# Mutating a nanobody against a Clostridiaceae putative Se/S carrier protein-like domain

The target was a putative Se/S carrier protein-like domain-containing protein from Clostridiaceae.

Target sequence: MQYGEGKFIIVFTSNYHAYYIEELLRRHNIDSIYKKAPRAIARSCNSAIYLSKEKDLHKALELIKQGKVPFQSVFEIHRYDKKIEYQKVLL

Starting nanobody, numbered sequentially rather than by an antibody scheme: QVQLQESGGGLVQPGGSLRLSCAASGFMLPLRAMSWVRQAPEKGLEWVSTISGRDGTTYYKDSVKGRFTVSRDNAKNTLYLQMNSLKPEDAAQYYCARDQEIYRGDDVTYKLLRGQGTQVTVSS

All structures and binding effects here were computed, so experiments might show something different.

## 1. G26S+R32F

In CDR1, Gly26 had no steady contact, while Arg32 formed salt bridges with target Glu54 and Glu76 and rested against Val89. Predicted affinity trailed that of the starting template, which was kept. No reliable bound structure emerged. Losing the salt bridges was a plausible cause, though G26S may have contributed.

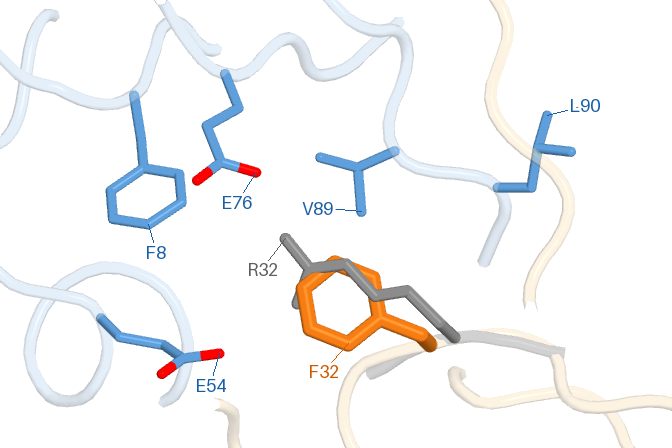
R32F near target Glu54, Glu76 and Val89, with the old side chain gray, the new one orange and target residues blue. Throughout, dashed lines are the polar contacts of just the one model drawn; only those that persist from model to model count as bonds in the text.

## 2. R54L+R104V

Arg54 in CDR2 lay against target Leu91. Arg104 in CDR3 paired with target Glu85 but sat near the like charge of Lys83. This mutant was a keeper, predicted to bind far better, and became the template.

Leu54 met target Leu61 and Lys65, and Val104 met target Lys83 and Glu85. Nonpolar packing and relief of repulsion probably outweighed two lost salt bridges, Arg104's and one from binder Asp106 to target Arg43. Neither mutation was tested alone.

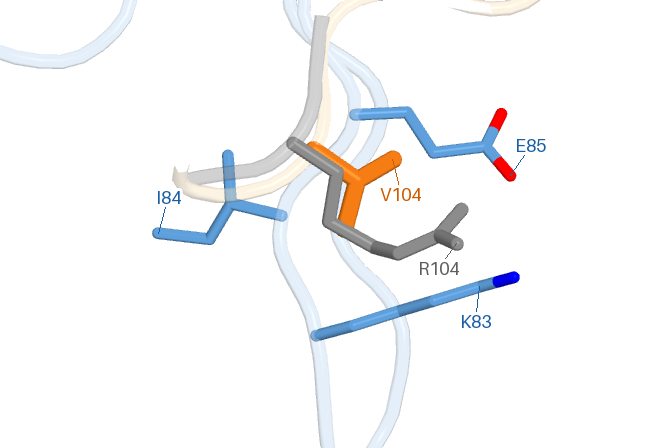
R104V beside target Lys83, Ile84 and Glu85.

## 3. R32K

Binder Arg32 bridged target Glu54 and Glu76. With lysine, predicted binding went down sharply, and the template stayed. The complex could not be modelled with confidence. Charge alone seemed insufficient, perhaps because arginine's longer, forked side chain can reach two carboxylates more readily.

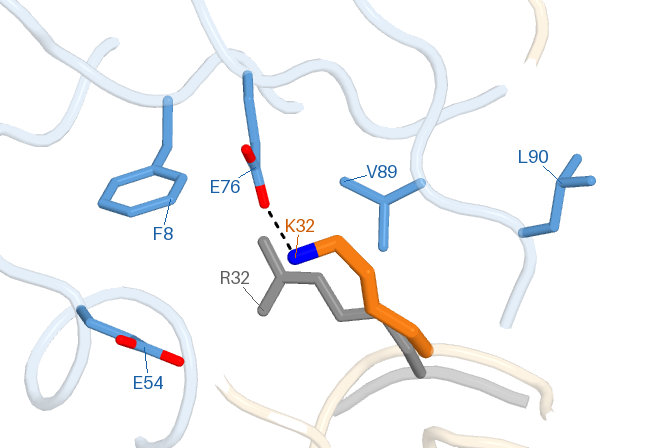
R32K near target Glu54 and Glu76.

## 4. D55E+D99L

Asp55 in CDR2 only grazed target Lys65, as Asp99 in CDR3 did target Leu90. The pair's computed affinity exceeded the template's, and both mutations were carried forward.

Glu55 formed a salt bridge with Lys65, and Leu99 settled against Leu90. The longer acid may have reached its partner more easily, while leucine likely suited a nonpolar neighbour better than a carboxylate did. This mutant could not separate the two effects.

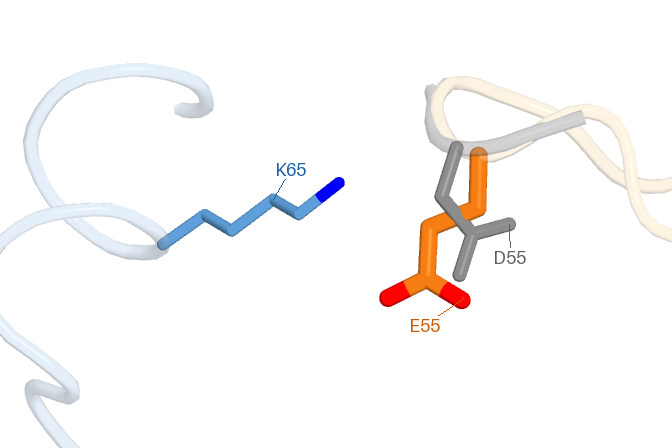
D55E beside target Lys65.

## 5. G53L

Gly53 in CDR2 made marginal contact with target Leu91. The G53L mutant was dropped, being predicted to bind far worse. Leu53 packed against Leu91, but binder Leu54 lost the contact it had by then made with that residue. The added bulk probably crowded the loop.

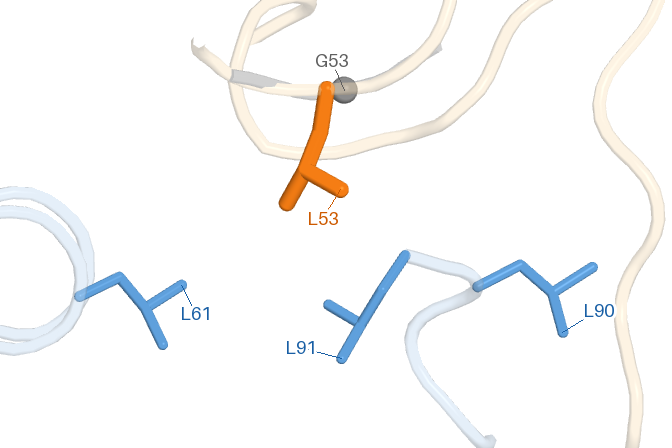
G53L among target Leu61, Leu90 and Leu91.

## 6. G53A+V104S

Binder Gly53 brushed target Leu91, and binder Val104 lay against target Lys83 and Glu85. Predicted binding stayed about level, so the template was kept. Ala53 took over the Leu91 contact from binder Leu54, which may have been an even trade. Ser104 only skimmed target Lys83, Ile84 and Glu85.

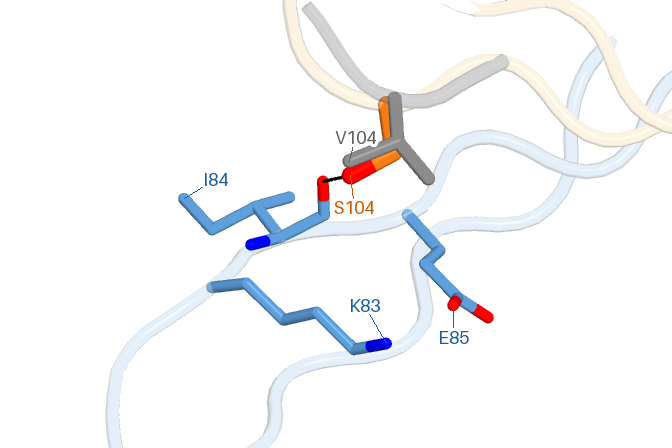
V104S beside target Lys83, Ile84 and Glu85.

## 7. P30V

Pro30 in CDR1 had no consistent partner on the target. The modelled affinity with valine exceeded the template's, making this mutant the new template. Val30 packed against His58 on a target helix. That added contact was the likely benefit, although removing proline's backbone constraint may also have helped.

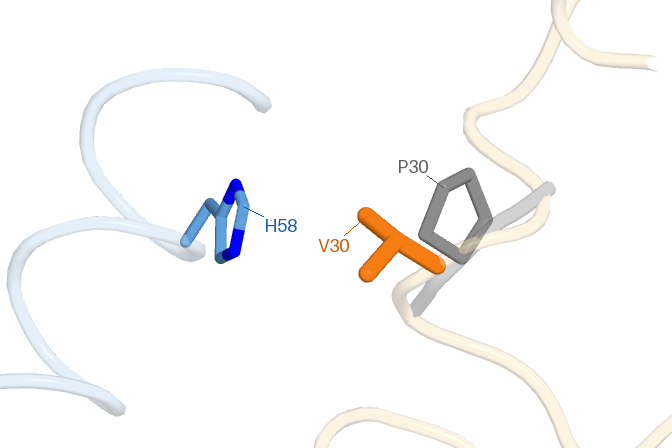
P30V beside target His58.

## 8. E55D

This reversion shortened binder Glu55, which was paired with target Lys65. The prediction was no real gain or loss, and Glu55 stayed. Asp55 made the same salt bridge, so either acid apparently served in this background. That hinted that D99L had supplied much of the gain in mutant 4.

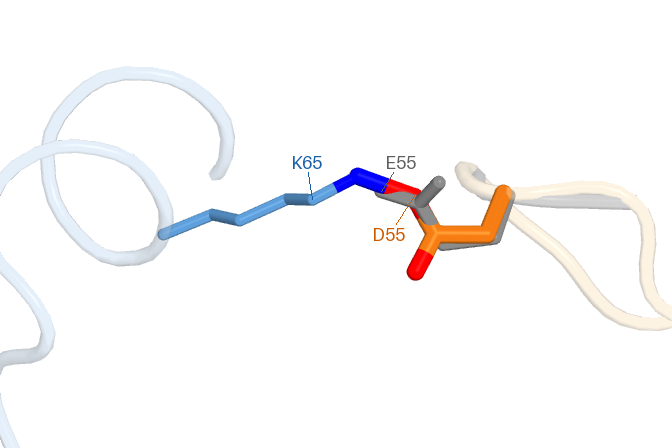
E55D beside target Lys65.

## 9. G53A+V104S

This pair returned on the Val30 template, where Gly53 grazed target Leu91 and Val104 rested on target Glu85. Predicted binding again stayed roughly put, and neither mutation was kept.

Ala53 packed against Leu91 and added a backbone hydrogen bond to it, while Ser104 made only faint contacts. Binder Leu54 and Tyr103 lost their packing against target Leu91 and Tyr86, respectively, so gains and losses may have cancelled.

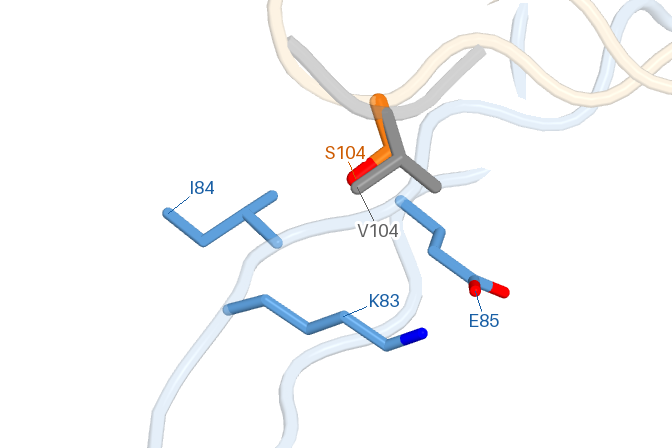
V104S alongside target Lys83, Ile84 and Glu85.

## 10. G53M+R98A

Binder Gly53 scarcely reached target Leu91, and Arg98 in CDR3 hydrogen-bonded to target Gln87. Predicted affinity fell far behind the template's, and the pair was discarded. There was no dependable bound structure to inspect. Crowding at position 53 would fit the G53L result, but the missing hydrogen bond could also have mattered.

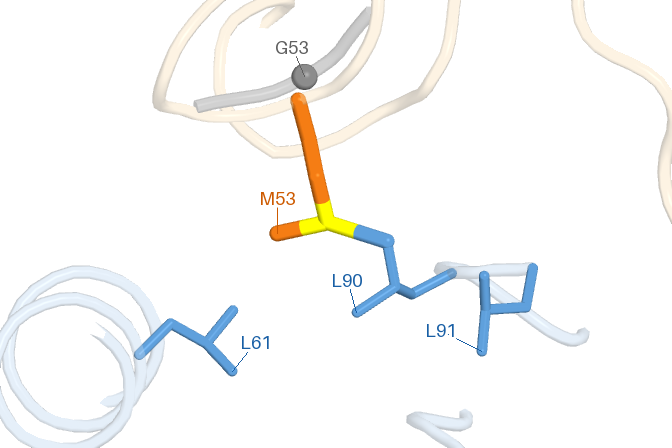
G53M among target Leu61, Leu90 and Leu91.

## 11. E55D+V104S

Binder Glu55 paired with target Lys65, and binder Val104 leaned on target Glu85. The mutant showed no clear predicted gain or loss, leaving the template unchanged. Asp55 kept the salt bridge, while Ser104 hardly touched the target strand. Since E55D alone had been neutral, valine's packing at position 104 appeared to be worth little.

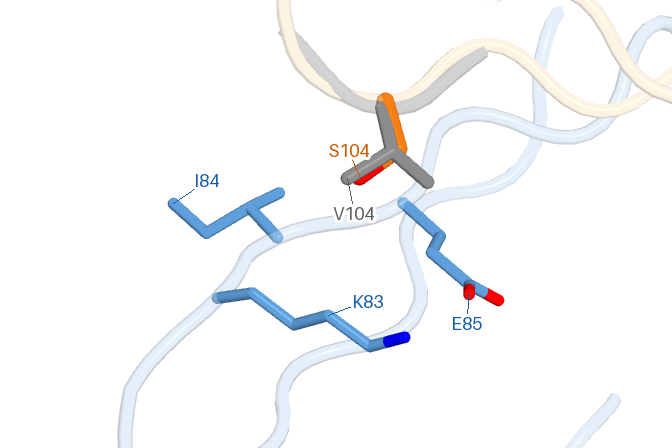
V104S next to target Lys83, Ile84 and Glu85.

## 12. L31W+L99Y

Leu31 in CDR1 nestled against target Glu54, Leu57 and His58, while binder Leu99 contacted target Leu90. Computed binding went down steeply, and the template stayed.

Trp31 hydrogen-bonded to His58 and packed against it, but traded its other partners for target Leu61 and Glu62. Tyr99 kept little contact with Leu90. New contacts from binder Ala33, Leu54 and Val104 did not compensate. One or both aromatics were probably too large for sites that suited leucine.

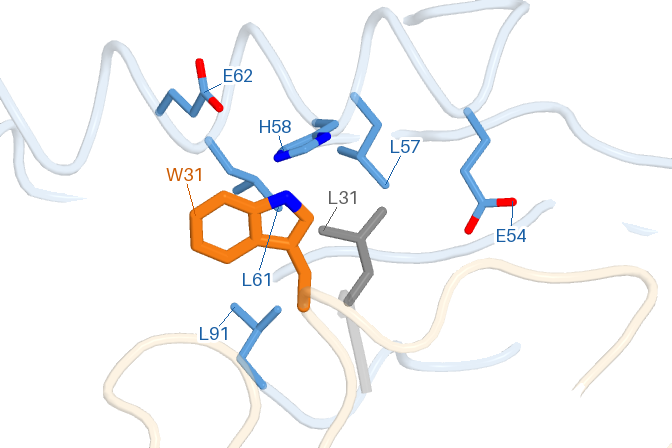
L31W near target Glu54, Leu57, His58, Leu61 and Glu62.

## 13. R32Y+V104S

Binder Arg32 bridged target Glu54 and Glu76 and touched Val89, while binder Val104 lay on target Glu85. This mutant was dropped for weaker predicted binding.

Tyr32 kept the Val89 contact and hydrogen-bonded to Glu76, which also gained a salt bridge from binder Arg98. Ser104 again made only glancing contacts. Because V104S had been tolerated in other pairs, losing Arg32's two salt bridges was the likelier cause.

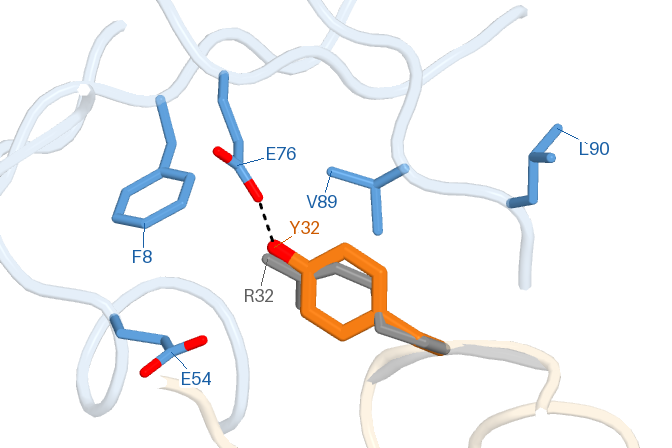
R32Y near target Glu54, Glu76 and Val89.

## 14. V30Y+E55Q

Binder Val30 sat against target His58, and binder Glu55 paired with target Lys65. The pair's predicted affinity trailed that of the template, which was retained. Tyr30 still contacted His58, but neutral Gln55 only brushed Lys65. The lost salt bridge offered the simplest explanation, though a cost from tyrosine's bulk could not be excluded.

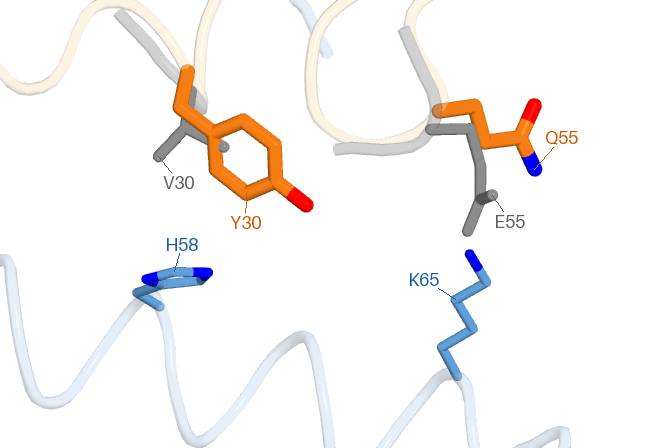
V30Y+E55Q with target His58 and Lys65.

## 15. L31I+V104A

Binder Leu31 contacted target Glu54, Leu57 and His58, and binder Val104 contacted target Glu85. Modelled binding hardly moved, and the template stayed.

Ile31 kept all three partners, whereas Ala104 only grazed target Ile84 and Glu85. Binder Arg32 and Leu54 lost their packing against target Val89 and Leu91, respectively. An aliphatic side chain of leucine's size apparently sufficed at position 31, and the lost contacts seemed minor.

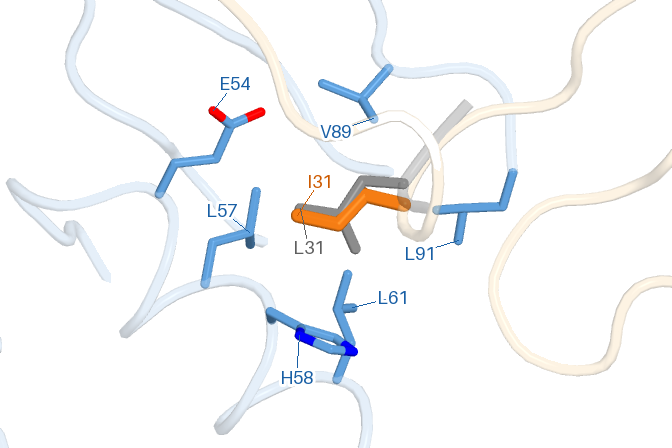
L31I near target Glu54, Leu57 and His58.

## 16. V30I

Binder Val30 rested against target His58. The V30I mutant brought no appreciable predicted gain or loss, so valine remained. Ile30 made the same contact, and its extra carbon seemingly found nothing more to engage.

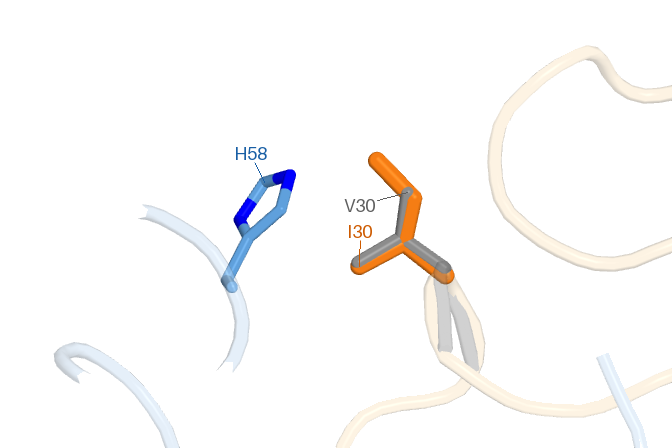
V30I beside target His58.

## 17. L54R+V104R

These reversions replaced binder Leu54, which touched target Leu91, and binder Val104, which touched target Glu85. Predicted binding went down heavily, and the template was kept.

Arg54 packed against target Phe71 and Leu91, and Arg104 regained its salt bridge with Glu85, so the contacts alone did not explain the loss. The cost of partly burying two charges near target lysines was one possibility. The result mirrored mutant 2, again without showing which position mattered more.

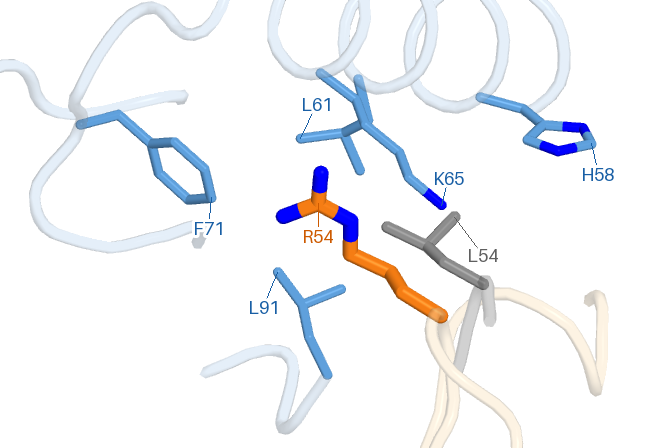
L54R near target Leu61, Lys65, Phe71 and Leu91.

## What this target wants from a binder

The best design carried P30V+R54L+D55E+D99L+R104V. It was predicted to bind far better than the starting nanobody, with a confidently modelled interface.

Final sequence: QVQLQESGGGLVQPGGSLRLSCAASGFMLVLRAMSWVRQAPEKGLEWVSTISGLEGTTYYKDSVKGRFTVSRDNAKNTLYLQMNSLKPEDAAQYYCARLQEIYVGDDVTYKLLRGQGTQVTVSS

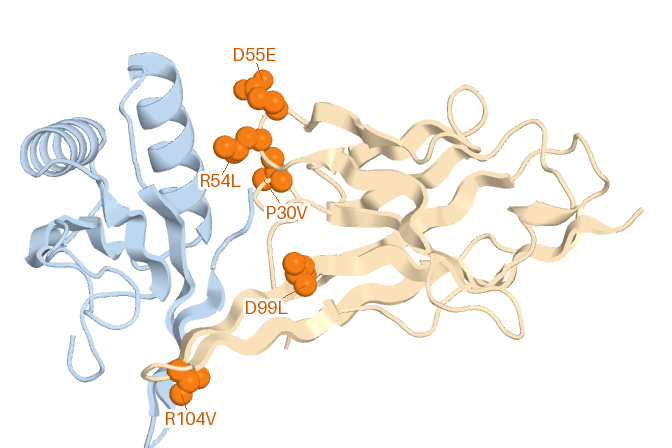
The final complex, with the target pale blue, the binder pale orange and side chains that differ from the start as orange spheres.

The predictions favored keeping arginine at binder position 32, where it bridged target Glu54 and Glu76 and even lysine could not substitute. Backbone hydrogen bonds joined binder Ala33, Glu101 and Tyr103 to target Leu90, Lys88 and Tyr86, respectively, and Tyr103 also packed against target Ile41 and Phe75. Those three binder positions were never mutated, so their contribution remained untested.

Around that core, the predictions favored medium-sized aliphatic side chains on the binder: valine or isoleucine at 30 against target His58, leucine or isoleucine at 31 on the same helix, and leucines at 54 and 99 against target Leu91 and Leu90. Either acid served at binder position 55, opposite target Lys65. Position 53 accepted glycine or alanine, and 104 accepted valine, serine or alanine.

The predictions argued against replacing Arg32, adding bulk at 53, or placing arginines at both 54 and 104. Large aromatics at 31 and 99 and loss of the charge at 55 also looked unfavorable, though that evidence came only from double mutants.